The target is bacterial DNA-3-methyladenine glycosylase II.

Target sequence: MNFIYSNAEIEYLKHKDKILSDIIDKIGHIEREIDTDLFSSVIHHIIGQQISTKAQATIWKRMKEHLKEINASSILSAGTTGLQSFGMTYRKAEYLTDFATKIQNGEFDLQSITYMSDKEAIDKLTSLKGIGVWTAEMILLFCLQRPNIFSFDDLAIQRGLRMVYHHRKITRKMFEKYQKRFSPYCSVASLYLWAVAGGVIDGMRDYAPKGKVRKNG

Starting minibinder sequence: VREFDFFDFFSGSDFFFEFMHMLNRMEENGGFDNEELVREVIEEMRENGMSDEAIREFREFVEEYR

Predicted starting complex, target first:
């Protein structure tokens, strides 16, 4: 299953930004897989902390093979010992079992997130151990398919903006201006900025200064 | 001369997307301070054909976050 968008979002963005219009025309329609289950999306992101993509994929494969279905019941049945046997740390196993317990006890209503505003949903998700703002934004975009997600902390968004608009650095003030321009379809704009950051258009470069290492925040 | 920090990618490539998501998670949860993880990431970059220059730039990038 892929992130769904149509000509309506594209025509809006092309009207708002001529430079982005040319980018959209060069790249065409972007196919990007989505997560179909919110519970497993949260679990998958927690597992990925402090490990490589390969290690995350290995643990995830083991979990799917042994648990069959990843839900609160199966996580709790495995327990921290069972979860660690898949290759994760005790701390991650605790985060997963804490999350599953909250779901099973009704202390965290996962379904309610689908009805929340983006701001409320981010606040709710970040209340979970192991979930920061960037992770919450990725869940909202790629699991809940929210149309207006724009992540300041995303390294590839930062890179895409520098490449497209020829900036050496993206300040928060500059970012907010782009956010306003692309609203309410920031998620679609993000897909194109991610693609640009990935080098899909020949001859584009990152305008960040060479020899100067960017500091976070 | 390289203009991109981390590698040339094909249109819509899941490798680039997944790699950048890993870096974003590392930034979010302090992964750049984990020297074993950084070495593992560099090895994955090599396995996926990233140049020595791209790897050097990644090392410089990581030093900034420490």
């Amino acid at each position: 299953m892929n992130f769904i968008y149509s000509n309506a979002e594209i025509e809006y963005l092309k009207h708002k930004d001529k430079i982005l219009s040319d980018i959209i025309d060069k790249i065409g329609h972007i196919e990007r897989e989505i997560d179909t289950d919110l519970f497993s999306s949260v679990i998958h992101h927690i597992i990925g902390q402090q490990i490589s993509t390969k290690a995350q994929a290995t643990i995830w494969k083991r979990m799917k093979e042994h648990l069959k279905e990843i839900n609160a019941s199966s996580i709790l049945s495995a327990g921290t010992t069972g979860l660690q046997s898949f290759g994760m740390t005790y701390r991650k196993a605790e985060y997963l079992t804490d999350f599953a317990t909250k779901i099973q006890n009704g202390e965290f209503d996962l379904q309610s997130i689908t009805y929340m505003s983006d701001k409320e949903a981010i606040d709710k998700l970040t209340s979970l151990k192991g979930i920061g703002v960037w992770t919450a934004e990725m869940i909202l975009l790629f699991c809940l398919q929210r149309p207006n997600i724009f992540s300041f902390d995303d390294l590839a968004i930062q890179r895409g903006l520098r490449m497209v608009y020829h900036h050496r650095k993206i300040t928060r003030k500059m970012f907010e201006k782009y956010q306003k321009r692309f609203s309410p379809y920031c998620s679609v704009a993000s897909l194109y900025l991610w693609a640009v950051a990935g080098g899909v258009i020949d001859g584009m470069r990152d305008y960040a200064p060479k020899g100067k290492v960017r500091k976070n925040g | 001369v390289r203009e991109f920090d981390f590698f040339d990618f094909f249109s819509g490539s899941d490798f680039f997307f997944e790699f950048m998501h890993m870096l974003n998670r590392m930034e979010e949860n302090g992964g750049f301070d984990n020297e074993e993880l950084v070495r593992e990431v560099i090895e994955e970059m090599r396995e996926n054909g990233m140049s020595d220059e791209a790897i050097r730039e990644f090392r410089e990038f990581v030093e900034e976050y420490r």

All structures and binding effects here are computed predictions, which only experiments could confirm.

## Mutant 1

How does the binder fare with N29→L + E40→D?

It ranks lower than the starting design, which remains the current lead. Leucine at 29, in the binder's second helix, rests against target Q49, but its side chain cannot hydrogen-bond to Q50 as asparagine does. Binder N34 also loses its bond to Q50. Position 40 stays peripheral, so the lost bonds are the likelier cause.

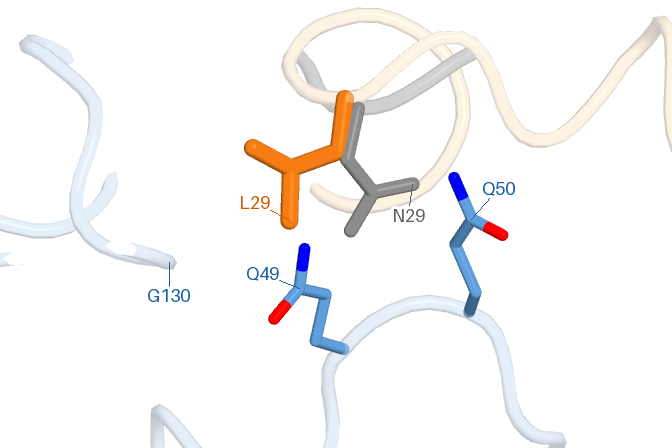
N29→L near target Q49, Q50 and G130, with the old side chain gray, the new one orange and target residues blue. Here and below, any dashes link polar atoms that lie close in one sampled model; only those that persist from model to model count as bonds in the text.

## Mutant 2

What follows from D8→S + F61→H?

The ranking is about level, and the current lead stays. Histidine at 61, in the fourth helix, meets target L155 as phenylalanine does, while S8 only grazes target G198. Binder N29 and N34 lose hydrogen bonds to target Q50 here too, so that loss is not always costly.

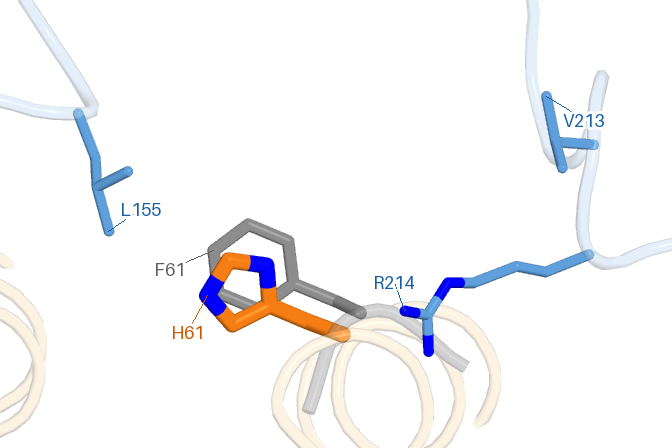
F61→H beside target L155, V213 and R214.

## Mutant 3

Where does F9→T + L37→K place?

It ranks far lower and is dropped. Position 9 has no lasting target contact either way. In the third helix, L37 lies against target Q50 and I51; lysine bonds to the Q50 backbone but leaves I51, and binder hydrogen bonds from N29, N34 and E44 disappear. This patch probably prefers a hydrophobic side chain.

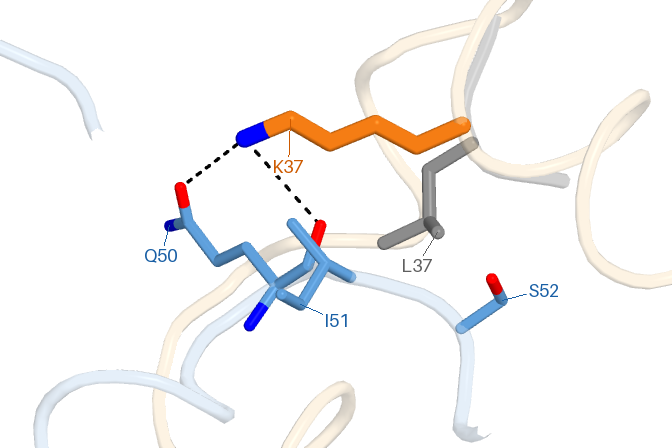
L37→K beside target Q50, I51 and S52.

## Mutant 4

What is the effect of F4→Y + E27→Q?

This mutant ranks higher and becomes the current lead. Glutamine at 27, in the second helix, stays against target L155 and adds a hydrogen bond to the target D153 backbone. Its amide can donate a bond and removes a negative charge near acidic residues, which may help. Y4 only brushes target R159, but binder E3 and Y65 gain packing, and neither mutation can be credited alone.

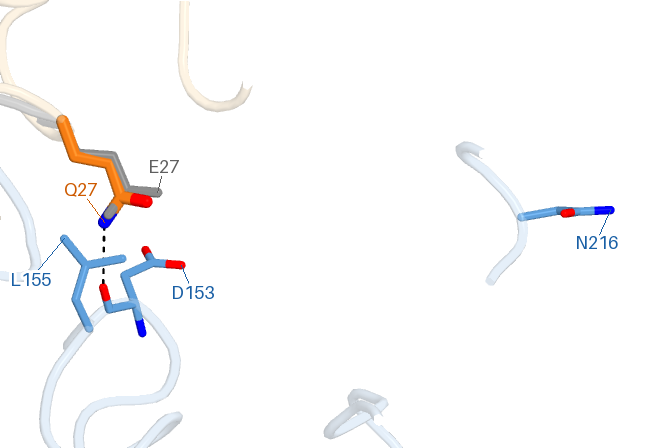
E27→Q near target D153, L155 and N216.

## Mutant 5

How does E3→L + N29→E compare?

It ranks about the same and is not kept. In the N-terminal loop, leucine trades a salt bridge with target K210 for added packing against D206. E29 bonds to the backbone of target Q50 instead of its side chain. These exchanges may roughly balance.

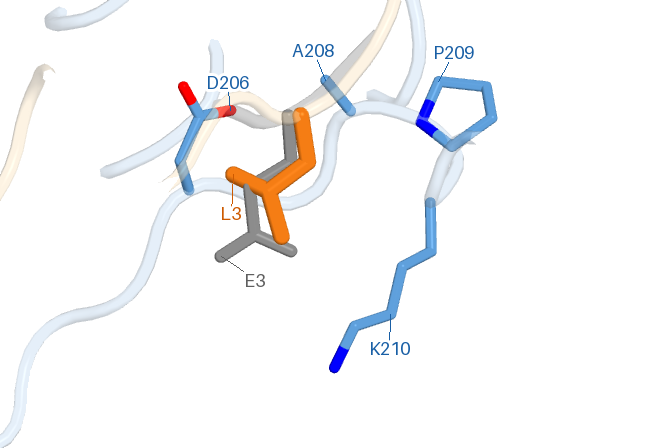
E3→L with target D206, A208, P209 and K210.

## Mutant 6

What happens with N24→Q + E28→F?

The pair ranks far lower and is discarded. In the second helix, E28 hydrogen-bonds to the backbone of target V133, W134 and T135 and to the T135 side chain. Phenylalanine lies against target W134 and D153 but makes none of these bonds, a plausible cause. Q24 also swaps a bond to target D154 for one to the D153 backbone, so it may share the blame.

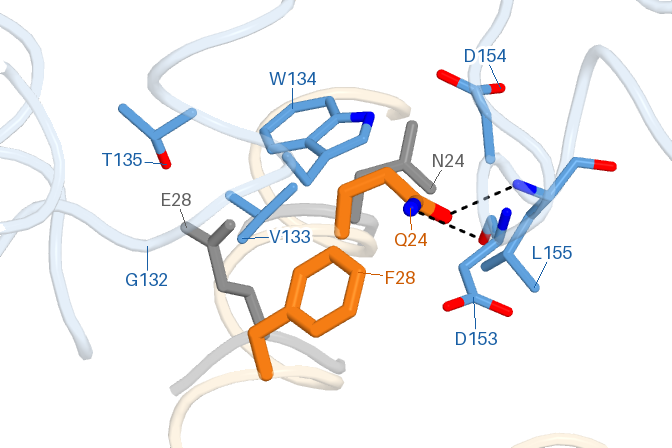
N24→Q + E28→F among target G132–T135 and D153–L155.

## Mutant 7

How does N34→Y + E44→Q turn out?

It ranks much lower, leaving the current lead in place. Tyrosine at loop position 34 loses the hydrogen bond to target Q50 and finds no stable partner. In the third helix, Q44 exchanges a bond to target S52 for one to the T53 backbone and leaves K54. The binder also shifts on the target, making the cause hard to locate.

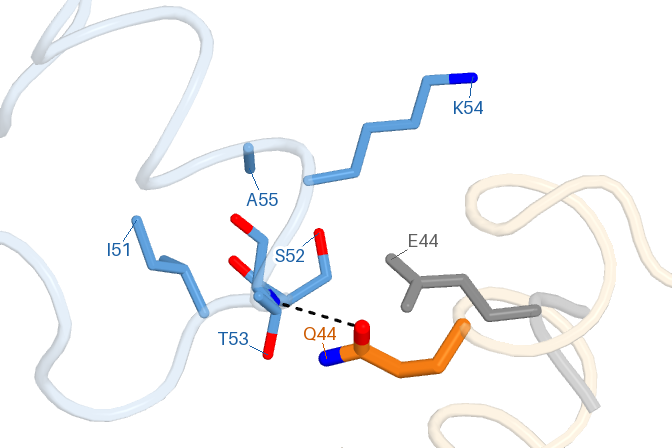
E44→Q alongside target I51–A55.

## Mutant 8

What comes of H21→R + M22→Q + E28→D?

The ranking hardly moves, and these second-helix mutations are not kept. R21 gives up most of histidine's packing against target W134, M138 and F142, while Q22 adds hydrogen bonds to target T53. Aspartate at 28 preserves the bonds to target V133–T135. Those residues begin a helix, where exposed backbone NH groups should suit either acidic side chain.

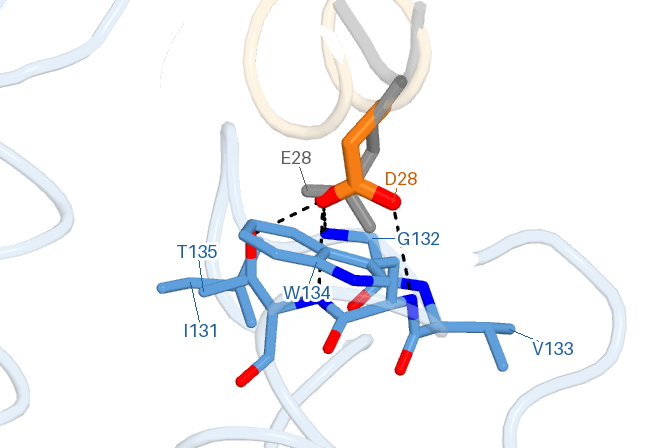
E28→D next to target I131–T135.

## Mutant 9

Where does S11→K + E28→K + E40→K land?

It ranks far lower than the current lead and is set aside. K11, in a loop, forms a salt bridge with target D202, and K28 forms one with target D153, while position 40 remains marginal. However, the bonds to target V133–T135 vanish, as does binder N24's bond to target D154. The new charge pairs apparently cannot compensate.

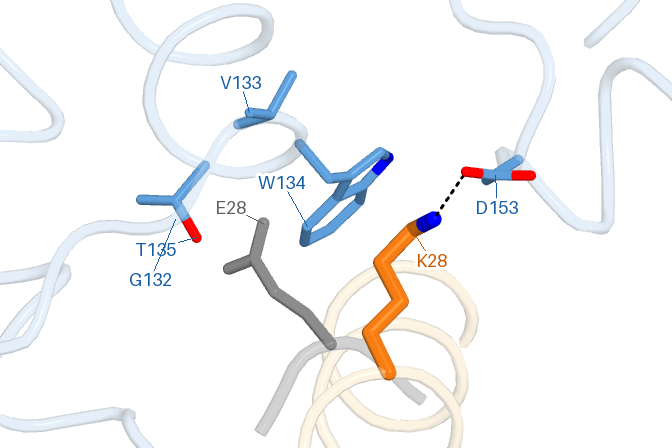
E28→K with target G132–T135 and D153.

## Mutant 10

What does E3→L + D5→R + M22→L do?

It ranks higher and takes over as the current lead. L3 again adds packing against target D206 and loses the K210 salt bridge. R5, in the first helix, sits near the like-charged target K210, and L22 touches target S52 and T53 more lightly than methionine. Binder R25 gains a bond to the target I51 backbone. These mixed changes do not clearly explain the gain.

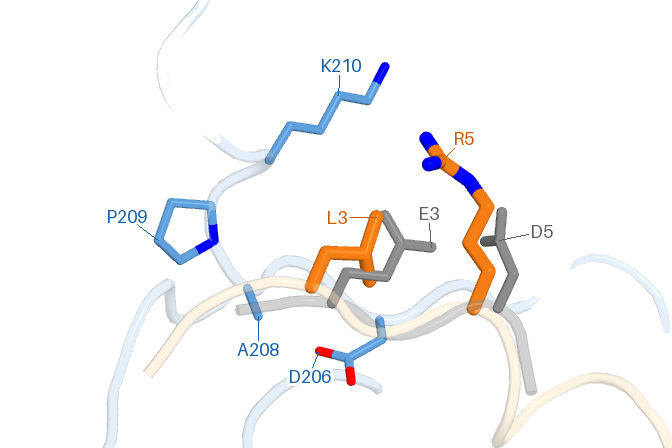
E3→L + D5→R near target D206, A208, P209 and K210.

## Mutant 11

How does the design respond to F7→L + F9→L + E28→Q?

The mutant ranks far lower and is dropped. L7 keeps the contact with target R159, and position 9 still has no steady partner. Q28 retains glutamate's hydrogen bonds but lacks its charge, which may matter at the start of the target helix. Binder L3 also loses contacts with target D206, A208 and P209, so the cause is not isolated.

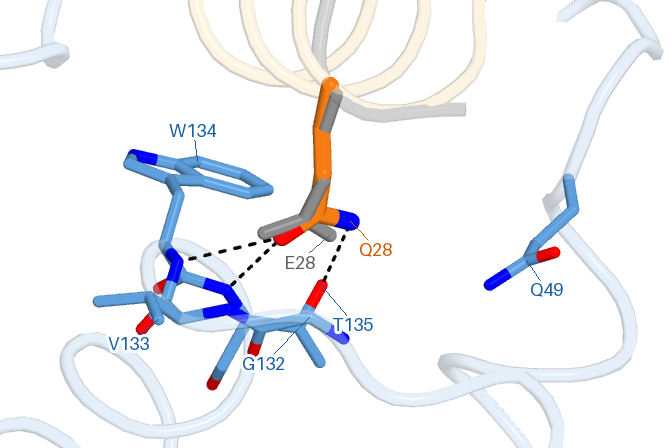
E28→Q with target Q49 and G132–T135.

## Mutant 12

What results from H21→R + Q27→R?

It ranks roughly level with the current lead, which stays. R27 preserves the bond to the target D153 backbone and the L155 contact, consistent with a hydrogen-bond donor suiting this position. R21 only skims target W134 and M138, again suggesting that histidine's closer packing is dispensable.

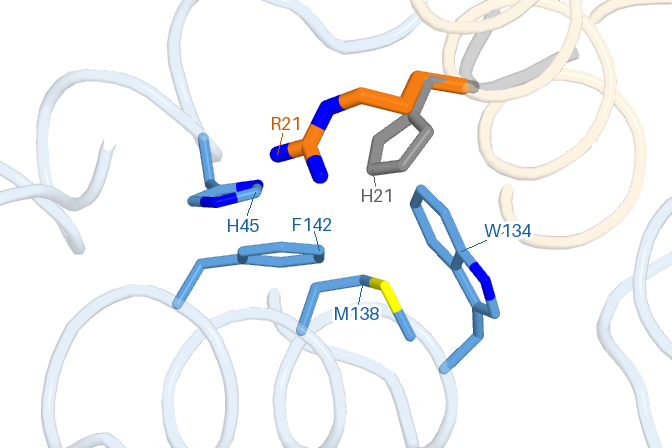
H21→R near target H45, W134, M138 and F142.

## Mutant 13

How does E28→Q + N29→E + G31→A fare?

This combination ranks far lower and is not kept. Loop residue A31, like glycine, scarcely reaches target Q50, and E29 adds a bond to that residue's backbone. Q28 again keeps the bonds to target V133–T135, leaving the missing charge as a suspect.

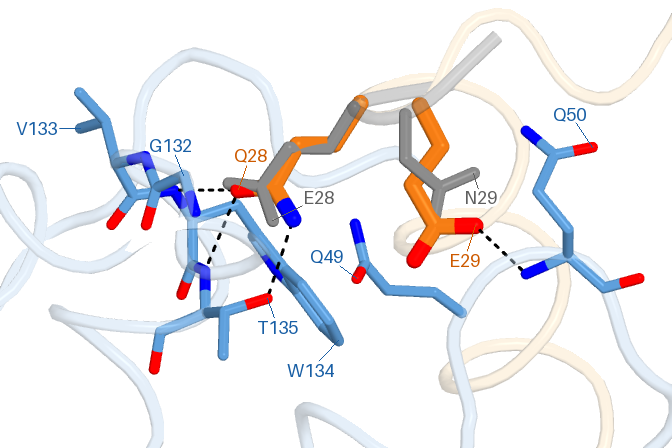
E28→Q + N29→E beside target Q49, Q50 and G132–T135.

## Mutant 14

What about E28→Q + N29→E alone?

It too ranks far lower and is discarded, so the drop does not require G31→A. Contacts at 28 and 29 match the previous mutant's. Since N29→E appears in the level-ranking mutant 5, while every E28→Q mutant falls sharply, neutralizing 28 is the likelier cause.

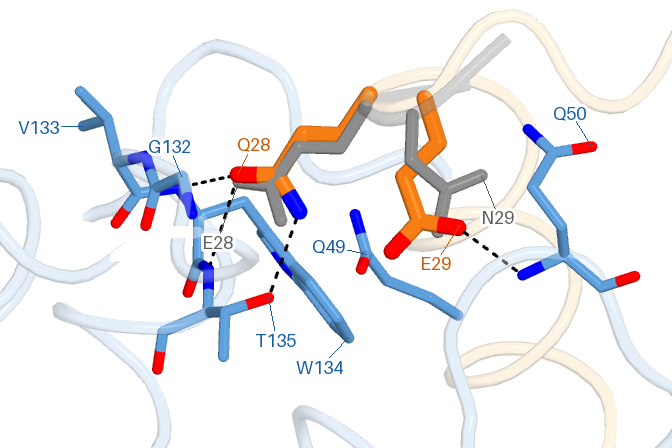
E28→Q + N29→E with target Q49, Q50 and G132–T135.

## Mutant 15

Where does R2→A + E28→H stand?

It ranks much lower, and the current lead holds. Position 2 touches the target only lightly either way. Histidine at 28 bonds to the target D153 backbone instead of V133–T135, fitting the inferred need for a carboxylate there. Binder L3 also loses contacts, which may contribute.

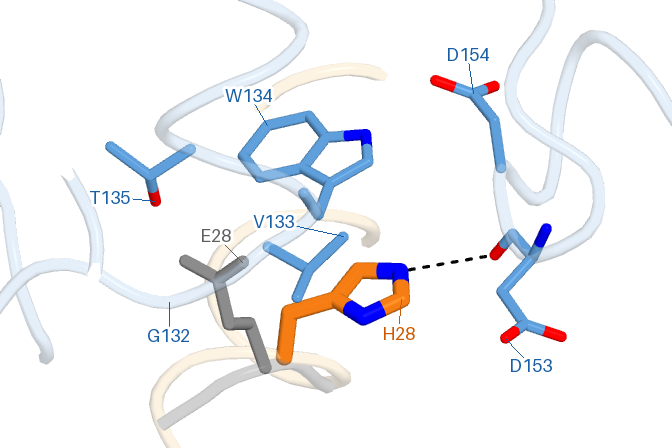
E28→H among target G132–T135, D153 and D154.

## Mutant 16

What is the outcome of V1→S + F7→L + N29→E?

The mutant ranks lower and is set aside. S1 remains peripheral, L7 still meets target R159, and E29 adds a bond to the target Q50 backbone. Binder L3, however, loses its contacts with target D206, P209 and K210, so a loosened N-terminal loop may be responsible.

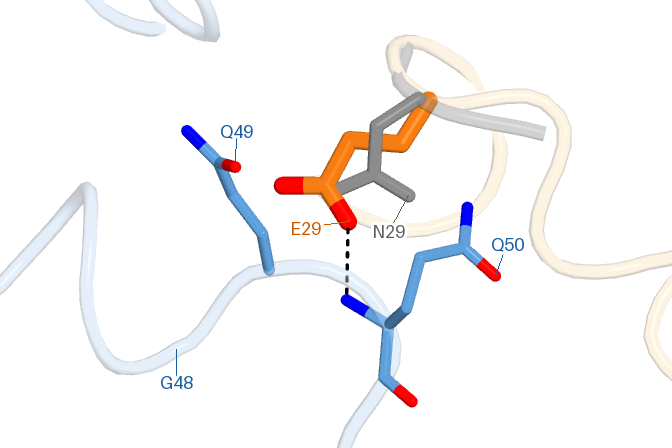
N29→E next to target G48, Q49 and Q50.

## Mutant 17

How does V1→M + S11→A + L37→D compare?

It ranks far lower and is not kept. M1 reaches target L155, which binder Y65 leaves, and A11 loses packing against target G199. D37 keeps leucine's contact with target I51 but loses Q50 and S52. Together with mutant 3, this suggests that either charge is unwelcome at 37, though neither is tested alone.

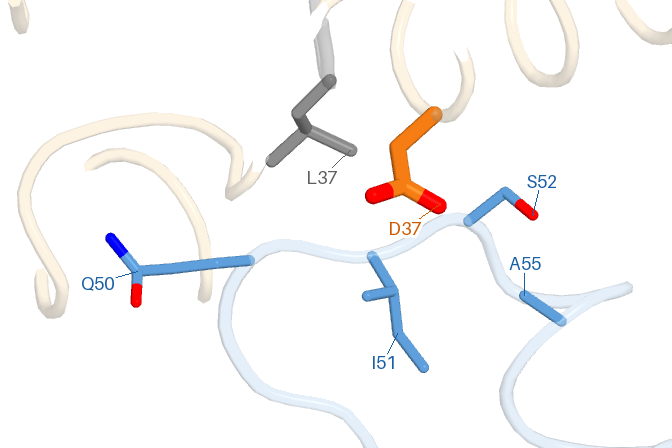
L37→D beside target Q50, I51, S52 and A55.

## The resulting design

The best design overall is mutant 10, which carries E3→L + F4→Y + D5→R + M22→L + E27→Q. It ranks far higher than the start, and its interface is predicted with confidence.

Final sequence: VRLYRFFDFFSGSDFFFEFMHLLNRMQENGGFDNEELVREVIEEMRENGMSDEAIREFREFVEEYR

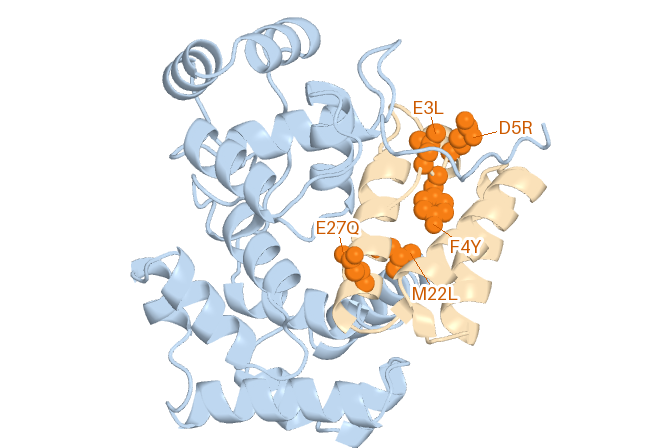
The whole final complex, with the target pale blue, the binder pale orange and side chains that differ from the start as orange spheres.

## What this target wants

The predictions most consistently favor an acidic side chain at binder position 28, facing target V133–T135. Glutamate fits and aspartate appears tolerated, whereas every mutant with glutamine, histidine, lysine or phenylalanine there ranks far lower, always alongside other mutations.

They also appear to favor hydrophobic leucine at 37 against target Q50–S52, a hydrogen-bond donor at 27 for the target D153 backbone, and an N-terminal loop that stays against target D206–K210. Asparagines at 24 and 34, bonded to target D154 and Q50 respectively, seem worth keeping. Binder F16, F17 and M20 supply nonpolar packing and R25 supplies hydrogen bonds, although no mutation tests them. Positions 21, 22 and 61 look more permissive.

The main changes the predictions argue against are removing the negative charge at 28, placing a charge at 37, and giving up the hydrogen bonds at the start of the target helix for new salt bridges.